# Antibody Fv design against SinR

This site on the HTH-type transcriptional regulator SinR, from Eubacteriales, posed a problem of mixed charge. Its helices presented tyrosines among basic and polar side chains, and its C-terminal loop interleaved acids with bases, so a binder group that attracted one residue could easily repel the next. All structures and binding outcomes here were computed, and none was measured in an assay.

Target sequence: MGNYTRYYNIIGENIAYYRKKKHLTQEGLALKANISRVHISHIEAKNVHKAPSLDILFRLCDILDIEPYQLFKEREDM

Starting Fv: VH: EVKLDETGGGLVQPGRPMKLSCVASGFEFRKHSMNWVRQSPEKGLEWVAQIGDFDFGGETYYSDSVKGRFTISRDDSKSSVYLQMNNLRAEDMGIYYCTSFDEKNHYWGQGTLVTVSA VL: DVVMTQTPLSLPVSLGDQASISCRSSQSLLNSIGDYRLHWYLQKPGQSPKLLIYKASNRASGVPDRFSGSGSGTDFTLKISRVEAEDLGVYFCSQTVQFPKTFGGGTKLEIK

Folding the sequences together gives this model.
Amino acid sequence: MGNYTRYYNIIGENIAYYRKKKHLTQEGLALKANISRVHISHIEAKNVHKAPSLDILFRLCDILDIEPYQLFKEREDM
Amino acid sequence: EVKLDETGGGLVQPGRPMKLSCVASGFEFRKHSMNWVRQSPEKGLEWVAQIGDFDFGGETYYSDSVKGRFTISRDDSKSSVYLQMNNLRAEDMGIYYCTSFDEKNHYWGQGTLVTVSA
Amino acid sequence: DVVMTQTPLSLPVSLGDQASISCRSSQSLLNSIGDYRLHWYLQKPGQSPKLLIYKASNRASGVPDRFSGSGSGTDFTLKISRVEAEDLGVYFCSQTVQFPKTFGGGTKLEIK
């Protein structure tokens, strides 16, 4: 079984980053994405072993007005 | 391959301005943050400023020693980063390197010398 | 600010010796995604620094396997298993876990 936690941490950090740039709370983003705030919280959390679905990730990209590659990009200050 | 080429250094009197330029090639410039790092015998290597890439809003960061006096900027169409240095002090003297760090690669230019002398 | 302390300041060696350089930080260099953001550079005379090791233990492209990095938390080590003439110069560690980015004071590797 592969350990992909590092990549999930990067995705979560980027979702939180772009969400804050749009001045959205986790609840606000959850409402726009038609999922629970708890689900957004889990996506943004550190060291989660369960991947979010691609459909959810693409939906979040549309809402945040970003391309999918931006979810995987490491910031120098991350 | 990857090249960072700094220009604009030289001799400047205290209190005067100077502008450094760095032209990059060999990588996708607009997707990388850029930094200035300086080196002096007294203080060694000292990070000066960073400007983020387009994907992360081009945010700027400065060391406390230069904040308010220096401005970092970039022009992605020219693959260039700049450092506008105002009100130069003796402690700003040194070799200024243009740098770009990604996960696996930390590129440094050859540096440009800034001498601050009355 | 994160203070980076290198020891020794000067390390005289004979060619073929093993060399070990220490870098200690005033606080943990573990970042939010699980990396130790500690890097090692070599600066040869008249040159700019060049990356040897990134994120504590990863060799940069083209760096010989006689260079190895290790450590965690606040305590990091660069080892050279057999020093060659091209290895001489000043070694720097740096951290990029938080602003301002900071560097160690350097360790000069030289022939005794």
């Amino acid at each position: 079984m592969g350990n992909y936690t590092r990549y999930y941490n990067i995705i979560g950090e980027n979702i939180a980053y772009y969400r804050k740039k749009k001045h959205l709370t986790q609840e606000g983003l959850a409402l726009k994405a038609n999922i629970s705030r708890v689900h957004i919280s889990h996506i943004e959390a550190k060291n989660v072993h369960k991947a979010p679905s691609l459909d959810i990730l693409f939906r979040l990209c549309d809402i945040l007005d970003i391309e999918p590659y931006q979810l995987f990009k490491e910031r120098e200050d991350m | 391959e990857v090249k960072l080429d700094e220009t604009g250094g030289g001799l400047v009197q205290p209190g005067r301005p100077m502008k450094l330029s760095c032209v990059a090639s060999g990588f996708e410039f607009r997707k990388h943050s850029m930094n200035w790092v300086r080196q002096s015998p007294e203080k060694g290597l000292e990070w000066v400023a960073q400007i983020g890439d387009f994907d992360f809003g081009g945010e700027t960061y400065y060391s406390d020693s230069v904040k308010g006096r220096f401005t970092i900027s970039r022009d992605d169409s020219k693959s260039s980063v700049y450092l506008q240095m105002n009100n130069l002090r003796a402690e700003d003297m040194g070799i200024y390197y243009c740098t770009s760090f990604d996960e696996k690669n930390h590129y440094w230019g050859q540096g440009t010398l800034v001498t601050v002398s009355a | 600010d994160v203070v980076m302390t290198q020891t020794p300041l000067s390390l005289p060696v004979s060619l073929g010796d093993q060399a070990s350089i220490s870098c200690r930080s005033s606080q943990s260099l573990l970042n939010s995604i699980g990396d130790y953001r500690l890097h090692w550079y070599l600066q040869k005379p008249g040159q700019s620094p060049k990356l040897l090791i990134y994120k504590a233990s990863n060799r940069a492209s083209g760096v010989p396997d006689r260079f190895s990095g290790s450590g965690s938390g606040t305590d990091f080590t660069l080892k050279i298993s057999r020093v060659e003439a091209e290895d001489l110069g000043v070694y720097f560690c740096s951290q990029t876990v938080q602003f301002p980015k900071t560097f160690g004071g350097g360790t000069k590797l030289e022939i005794k």

Numbering is sequential along each chain. Binder residues are marked HC (heavy chain) or LC (light chain), and unmarked residues belong to the target. In the starting model, CDR-H2 lay against Tyr17, Tyr18, Tyr69 and Lys73, CDR-L1 covered Arg6 to Glu13 along with Met78, and both chains converged on Glu76. In each round a script mutated the baseline, meaning the best design so far.

Round 1. Carrying HC Phe56Ala/LC Lys101Arg, the binder was about unchanged in predicted binding, and the starting design remained the baseline. HC Phe56 had rested against Tyr17, Tyr18, Lys73 and Arg75, whereas alanine made only a backbone hydrogen bond to Lys21. In CDR-L3, arginine grazed Glu76 and Asp77 without reproducing the lysine's salt bridge to Glu76. The contacts did not explain why these losses were tolerated.

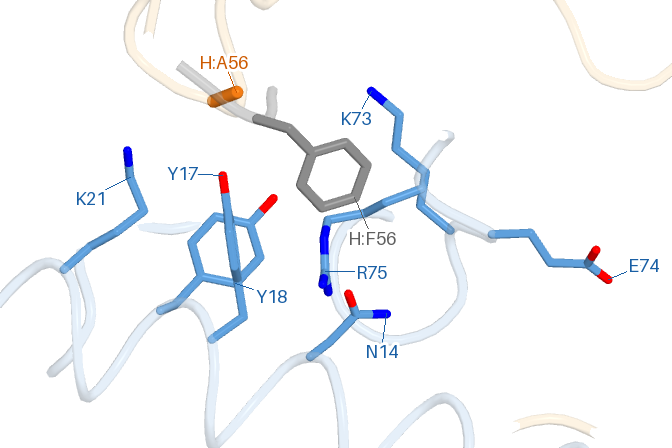
HC Phe56Ala near Tyr17, Tyr18, Lys73 and Arg75, with the old side chain gray, the new one orange and target residues blue. In every panel, a dashed line is a polar contact in that particular model; a bond that most other predictions lack is treated as absent in the text.

Round 2. With HC Lys31Ser/HC Glu103Asn in place, predicted binding stayed level, and neither mutation was kept. The CDR-H1 serine left Tyr69 but preserved the backbone hydrogen bond to Lys73. In CDR-H3, the glutamate had paired with Arg6 while sitting close to the like-charged Glu74; asparagine hydrogen-bonded to Glu74 instead. Losing an attraction and relieving a repulsion may have cancelled out.

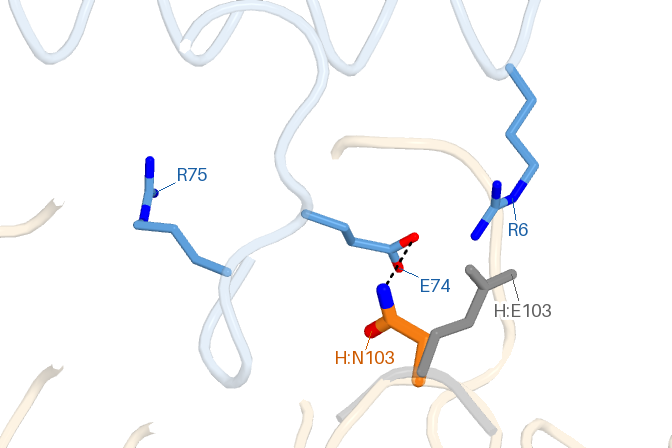
HC Glu103Asn with Arg6, Glu74 and Arg75.

Round 3. The complex bearing HC Gly57Leu/HC Phe101Ile was predicted to be about as tight as the baseline, which stood. Leucine reached from CDR-H2 to Lys21, where glycine had only brushed Tyr17. Isoleucine lay against Glu76 as phenylalanine had, suggesting that this CDR-H3 contact did not require a ring.

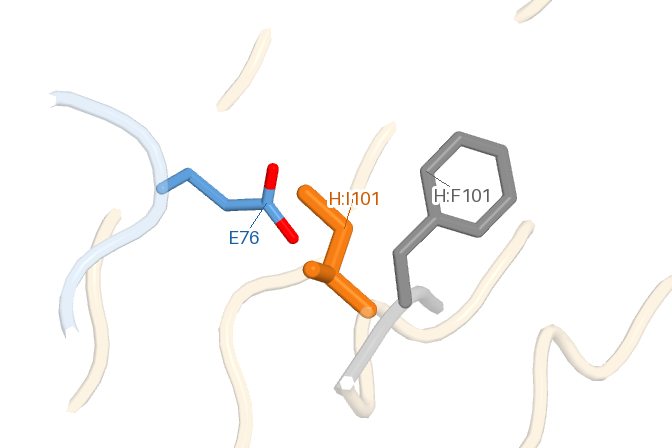
HC Phe101Ile beside Glu76.

Round 4. Carrying HC Lys31Leu/HC Phe101Leu, the binder showed no clear change in computed binding, so the baseline was retained. HC Leu31 preserved both the packing on Tyr69 and the backbone bond to Lys73, neither of which needs a positive charge. HC Leu101 made only marginal contact with Glu76, at no evident cost.

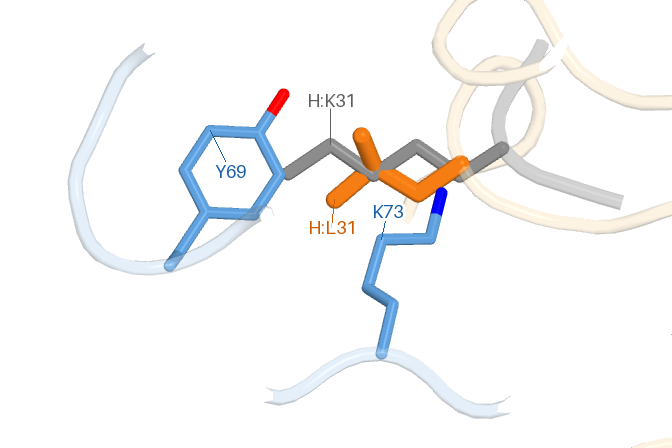
HC Lys31Leu with Tyr69 and Lys73.

Round 5. With HC Ser33Ala/HC Gly57Phe in place, predicted binding rose, and this design became the baseline. Where glycine had offered almost nothing, the new ring packed against Tyr17, Tyr18 and Lys21. Alanine replaced a CDR-H1 hydrogen bond to Glu76 with simple packing, while HC Lys31 left Tyr69 and HC Phe56 lost its backbone bond to Tyr17. Covering the tyrosines, which leucine had not done, plausibly drove the gain, although neither mutation was tested alone.

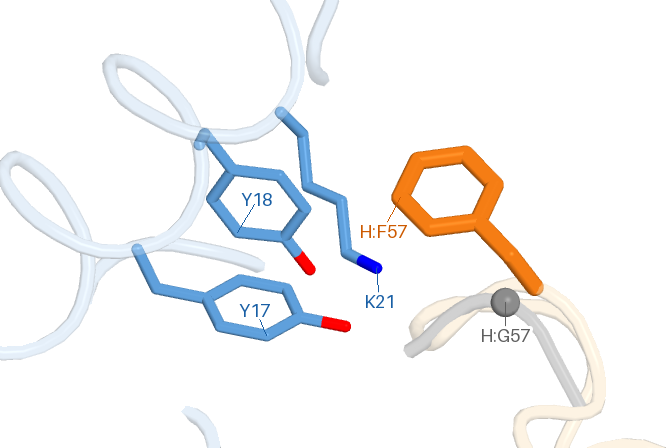
HC Gly57Phe with Tyr17, Tyr18 and Lys21.

Round 6. The complex bearing HC Phe56Ala/LC Phe99Ile was likely no tighter or looser than the baseline in the model, and the pair was set aside. HC Ala56 gave up the phenylalanine's broad contact and only skimmed Tyr17, and in CDR-L3 isoleucine lost the packing on Asp77. Added packing elsewhere, on Tyr69, Glu74 and Glu76, may have compensated. As in round 1, the ring of HC Phe56 appeared dispensable.

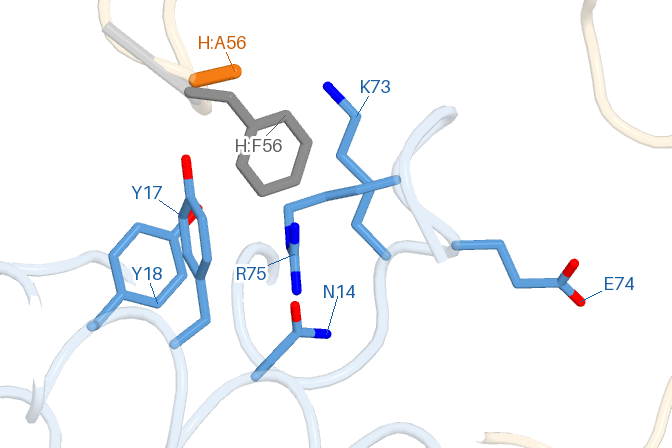
HC Phe56Ala with Tyr17, Tyr18, Lys73 and Arg75.

Round 7. Carrying HC Asp55Trp/LC Asp35Asn, the binder was severely impaired in predicted binding and was rejected. It could not be placed reliably on the target, so only the old contacts were informative. HC Asp55 had formed a salt bridge with Lys73, hydrogen-bonded to Tyr18 and Tyr69, and packed against Gln70; LC Asp35 had paired with Arg6. Losing either charge, or forcing an indole into a close polar site, could have been responsible.

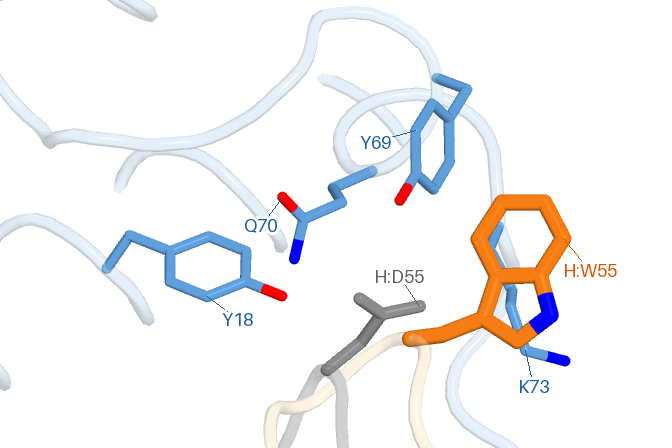
HC Asp55Trp with Tyr18, Tyr69, Gln70 and Lys73.

Round 8. With HC Gly58Tyr/HC His106Arg in place, computed binding rose, and both mutations were carried forward. The CDR-H3 histidine had made no lasting contact, but the longer, positively charged arginine formed a salt bridge with Glu76, while HC Ala33 lost its packing there. HC position 58 stayed off the target before and after. The salt bridge was the visible explanation, though tyrosine might also have shaped CDR-H2.

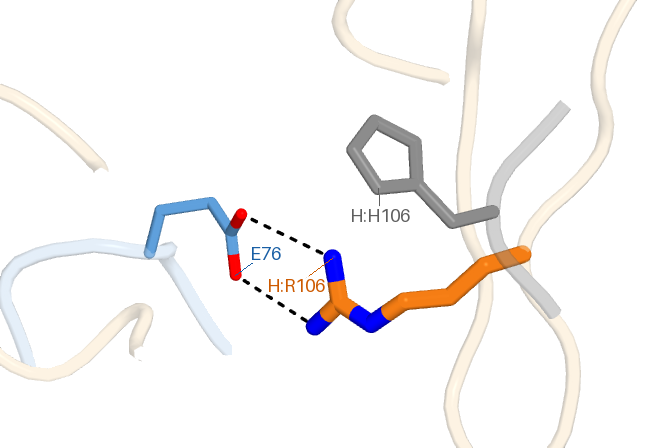
HC His106Arg beside Glu76.

Round 9. The complex bearing HC Asp55Glu/LC Ile33Leu was predicted to be much looser than the baseline, and it was discarded. No dependable binding geometry emerged. Glutamate kept the charge that had engaged Lys73 but added a methylene, and leucine moved the branch of a side chain that had fitted against Asn9, Ile10 and Met78. At least one of these sites seemed to demand an exact shape.

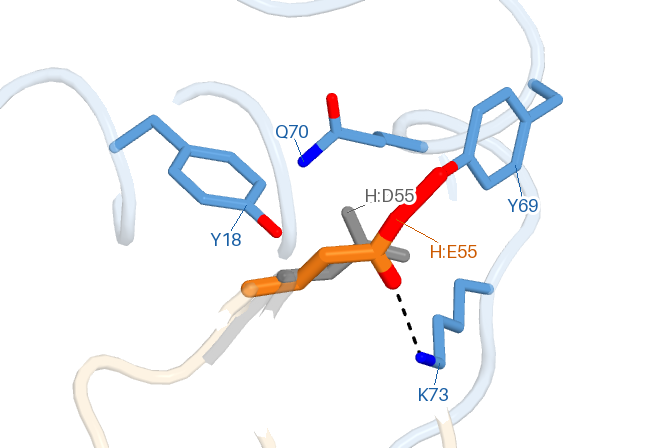
HC Asp55Glu with Tyr18, Tyr69, Gln70 and Lys73.

Round 10. Carrying HC Asp53Asn/LC Thr96Ser, the binder was far weaker in predicted binding, and the baseline stood. Its position on the target was again uncertain. Asparagine removed a CDR-H2 charge that had paired with Lys73, and serine removed a methyl group from a CDR-L3 residue that had touched Glu76. The lost charge seemed the likelier cause, but the effects were not separated.

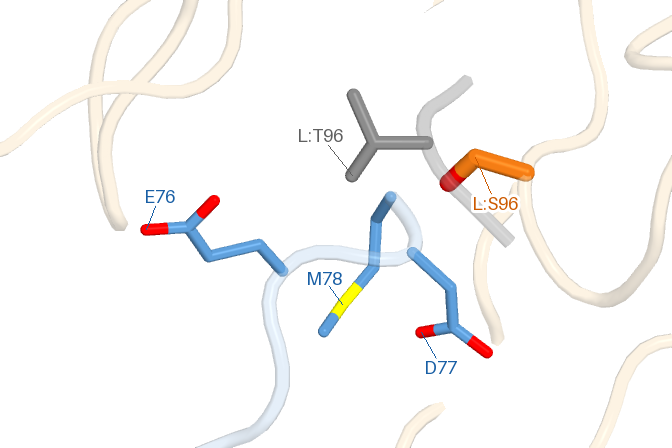
LC Thr96Ser with Glu76, Asp77 and Met78.

Round 11. With LC Ser32Thr/LC Asp35Glu in place, predicted binding fell, and the pair was dropped. Threonine retained the hydrogen bond to Glu13. Glutamate retained the salt bridge to Arg6, added packing on it, and remained near the like-charged Glu74; HC Glu103 also paired with Arg6. These contacts did not account for the decline, though CDR-L1 may have had little room for larger side chains.

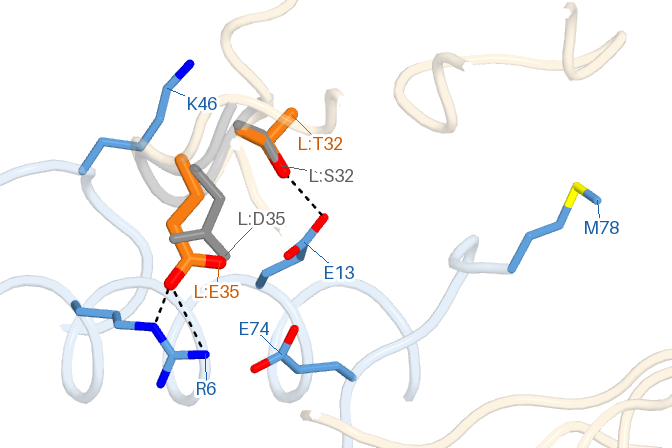
LC Asp35Glu/LC Ser32Thr with Arg6, Glu13 and Glu74.

Round 12. The complex bearing HC Asp55Ser/HC Phe101Glu was likely looser than the baseline, by prediction, and was not adopted. Serine maintained hydrogen bonds to Tyr18 and Tyr69 but lost the one to Gln70, along with the Lys73 salt bridge. HC Glu101 put a negative charge beside Glu76, where hydrophobic residues had been tolerated. Both mutations were electrostatically unfavorable, and either could have contributed.

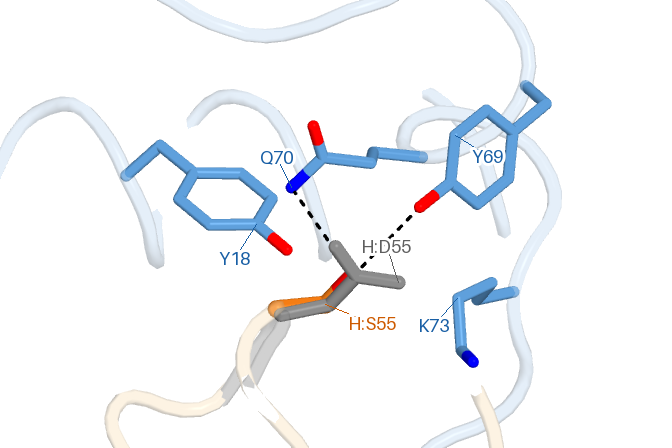
HC Asp55Ser with Tyr18, Tyr69, Gln70 and Lys73.

Round 13. Carrying HC Phe57Glu/LC Ser32Gln, the binder was greatly impaired in computed binding, leaving the baseline as it was. Glutamate formed a salt bridge with Lys21 but abandoned Tyr17 and Tyr18. Glutamine lost the serine's hydrogen bond to Glu13 and lay against Lys46. The new ion pair was apparently a poor exchange for the aromatic packing and the hydrogen bond together.

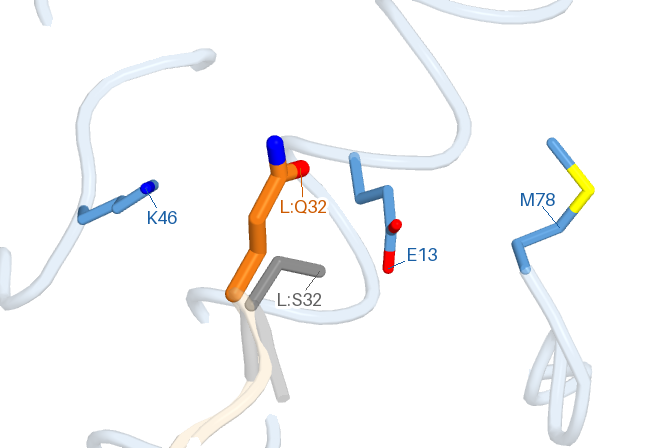
LC Ser32Gln with Glu13, Lys46 and Met78.

Round 14. With HC Phe57Trp/LC Ser32Phe in place, predicted binding fell sharply, and neither mutation was retained. Tryptophan still touched Tyr18 and Lys21 but traded Tyr17 for Ile66. LC Phe32 packed on Asn9, Glu13 and Lys46 and bonded to Asn9 through backbone, but had no hydroxyl to offer Glu13. The added bulk made new contacts, perhaps at the expense of overall fit.

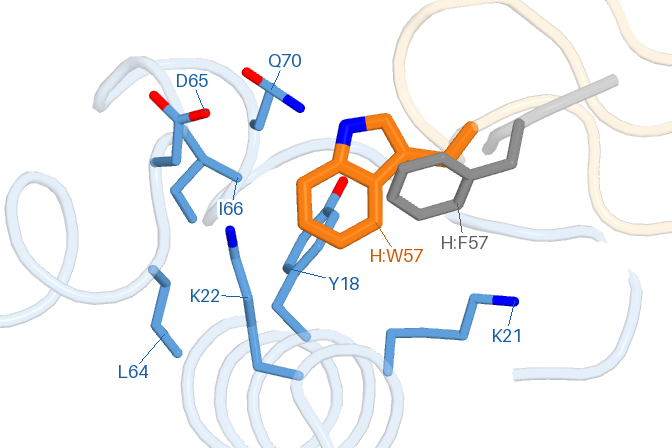
HC Phe57Trp with Tyr18, Lys21 and Ile66.

Round 15. The complex bearing HC His32Val/HC Gly52Gln was predicted to be tighter than the baseline and replaced it. Neither histidine nor valine at the CDR-H1 position made steady contact with the target. In CDR-H2, glutamine only grazed Arg75 and Asp77, which glycine had not reached. Direct contacts explained little, so the benefit may have come from supporting the loop conformations.

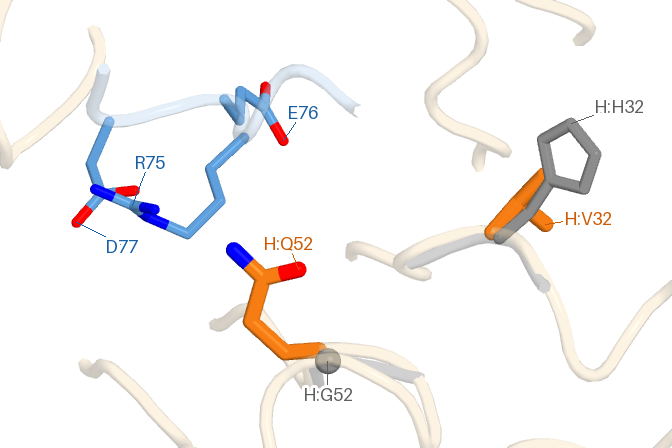
HC Gly52Gln/HC His32Val with Arg75, Glu76 and Asp77.

Round 16. Carrying LC Asn31Arg/LC Phe99Asp, the binder was impaired in predicted binding and was not kept. Asparagine had packed on Met78 and hydrogen-bonded to its backbone; arginine paired with Glu13 instead. Aspartate lost the phenylalanine's contact with Asp77, and HC Asn35 lost its hydrogen bond to Glu76. Since isoleucine had been tolerated at LC position 99, the likelier causes were the release of Met78 and the extra acid near an acidic tail.

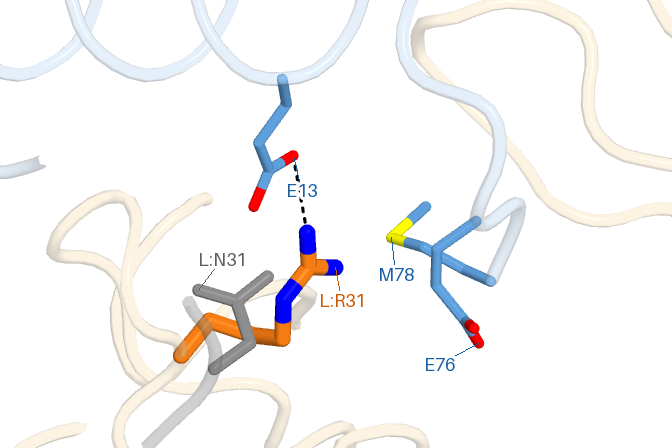
LC Asn31Arg with Glu13, Glu76 and Met78.

Round 17. With HC Asp53Asn/HC Phe57Tyr in place, modelled binding fell steeply, and the baseline was kept. Tyrosine preserved the packing on Tyr17, Tyr18 and Lys21, whereas asparagine lost the Lys73 salt bridge and scarcely reached that residue. LC Asn31 and LC Ile33 also let go of Met78. Together with round 10, this pointed to the charge of HC Asp53, although a cost from the tyrosine hydroxyl could not be excluded.

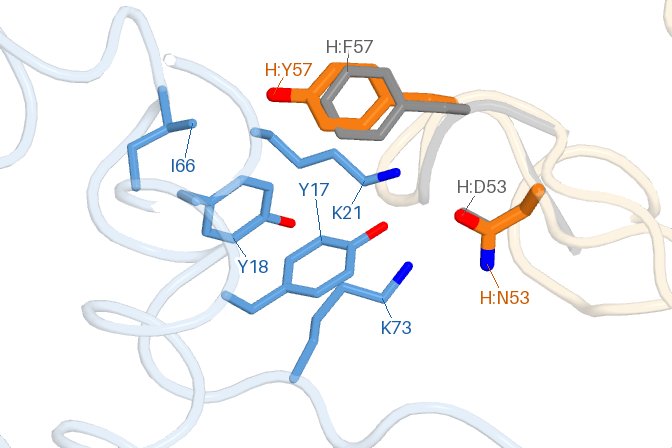
HC Phe57Tyr/HC Asp53Asn with Tyr17, Tyr18, Lys21 and Lys73.

The best design came from round 15 and carried HC His32Val/Ser33Ala/Gly52Gln/Gly57Phe/Gly58Tyr/His106Arg, with the light chain unchanged. It was predicted to bind far better than the starting Fv, with a confidently modelled interface. The HC Arg106 salt bridge was not among its final contacts, which left that residue's role uncertain.

Final Fv: VH: EVKLDETGGGLVQPGRPMKLSCVASGFEFRKVAMNWVRQSPEKGLEWVAQIQDFDFFYETYYSDSVKGRFTISRDDSKSSVYLQMNNLRAEDMGIYYCTSFDEKNRYWGQGTLVTVSA VL: DVVMTQTPLSLPVSLGDQASISCRSSQSLLNSIGDYRLHWYLQKPGQSPKLLIYKASNRASGVPDRFSGSGSGTDFTLKISRVEAEDLGVYFCSQTVQFPKTFGGGTKLEIK

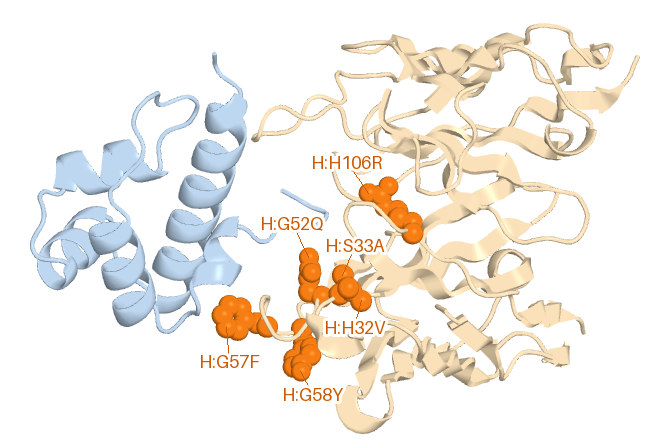
The whole final complex, with the target pale blue, the binder pale orange and side chains that differ from the start as orange spheres.

Because mutations came in pairs, the preferences of this target were inferred. The predictions favored aspartates at HC positions 53 and 55 to engage Lys73, and phenylalanine at HC position 57 over Tyr17, Tyr18 and Lys21. Around Glu76, they favored hydrogen-bond donors and positive charge, supplied in the final model by HC Asn35, HC Gln50, LC Arg37 and LC Lys101. In CDR-L1, they favored the original fit: LC Asn31 and LC Ile33 on Met78, a small hydroxyl at LC Ser32 for Glu13, and the short acid of LC Asp35 for Arg6. HC positions 31 and 56 were permissive, and HC position 101 and LC position 99 accepted aliphatic replacements. The predictions argued against neutralizing or enlarging the aspartates at Lys73, adding bulk to CDR-L1, placing acids beside Glu76 and Asp77, and trading established packing for a new salt bridge.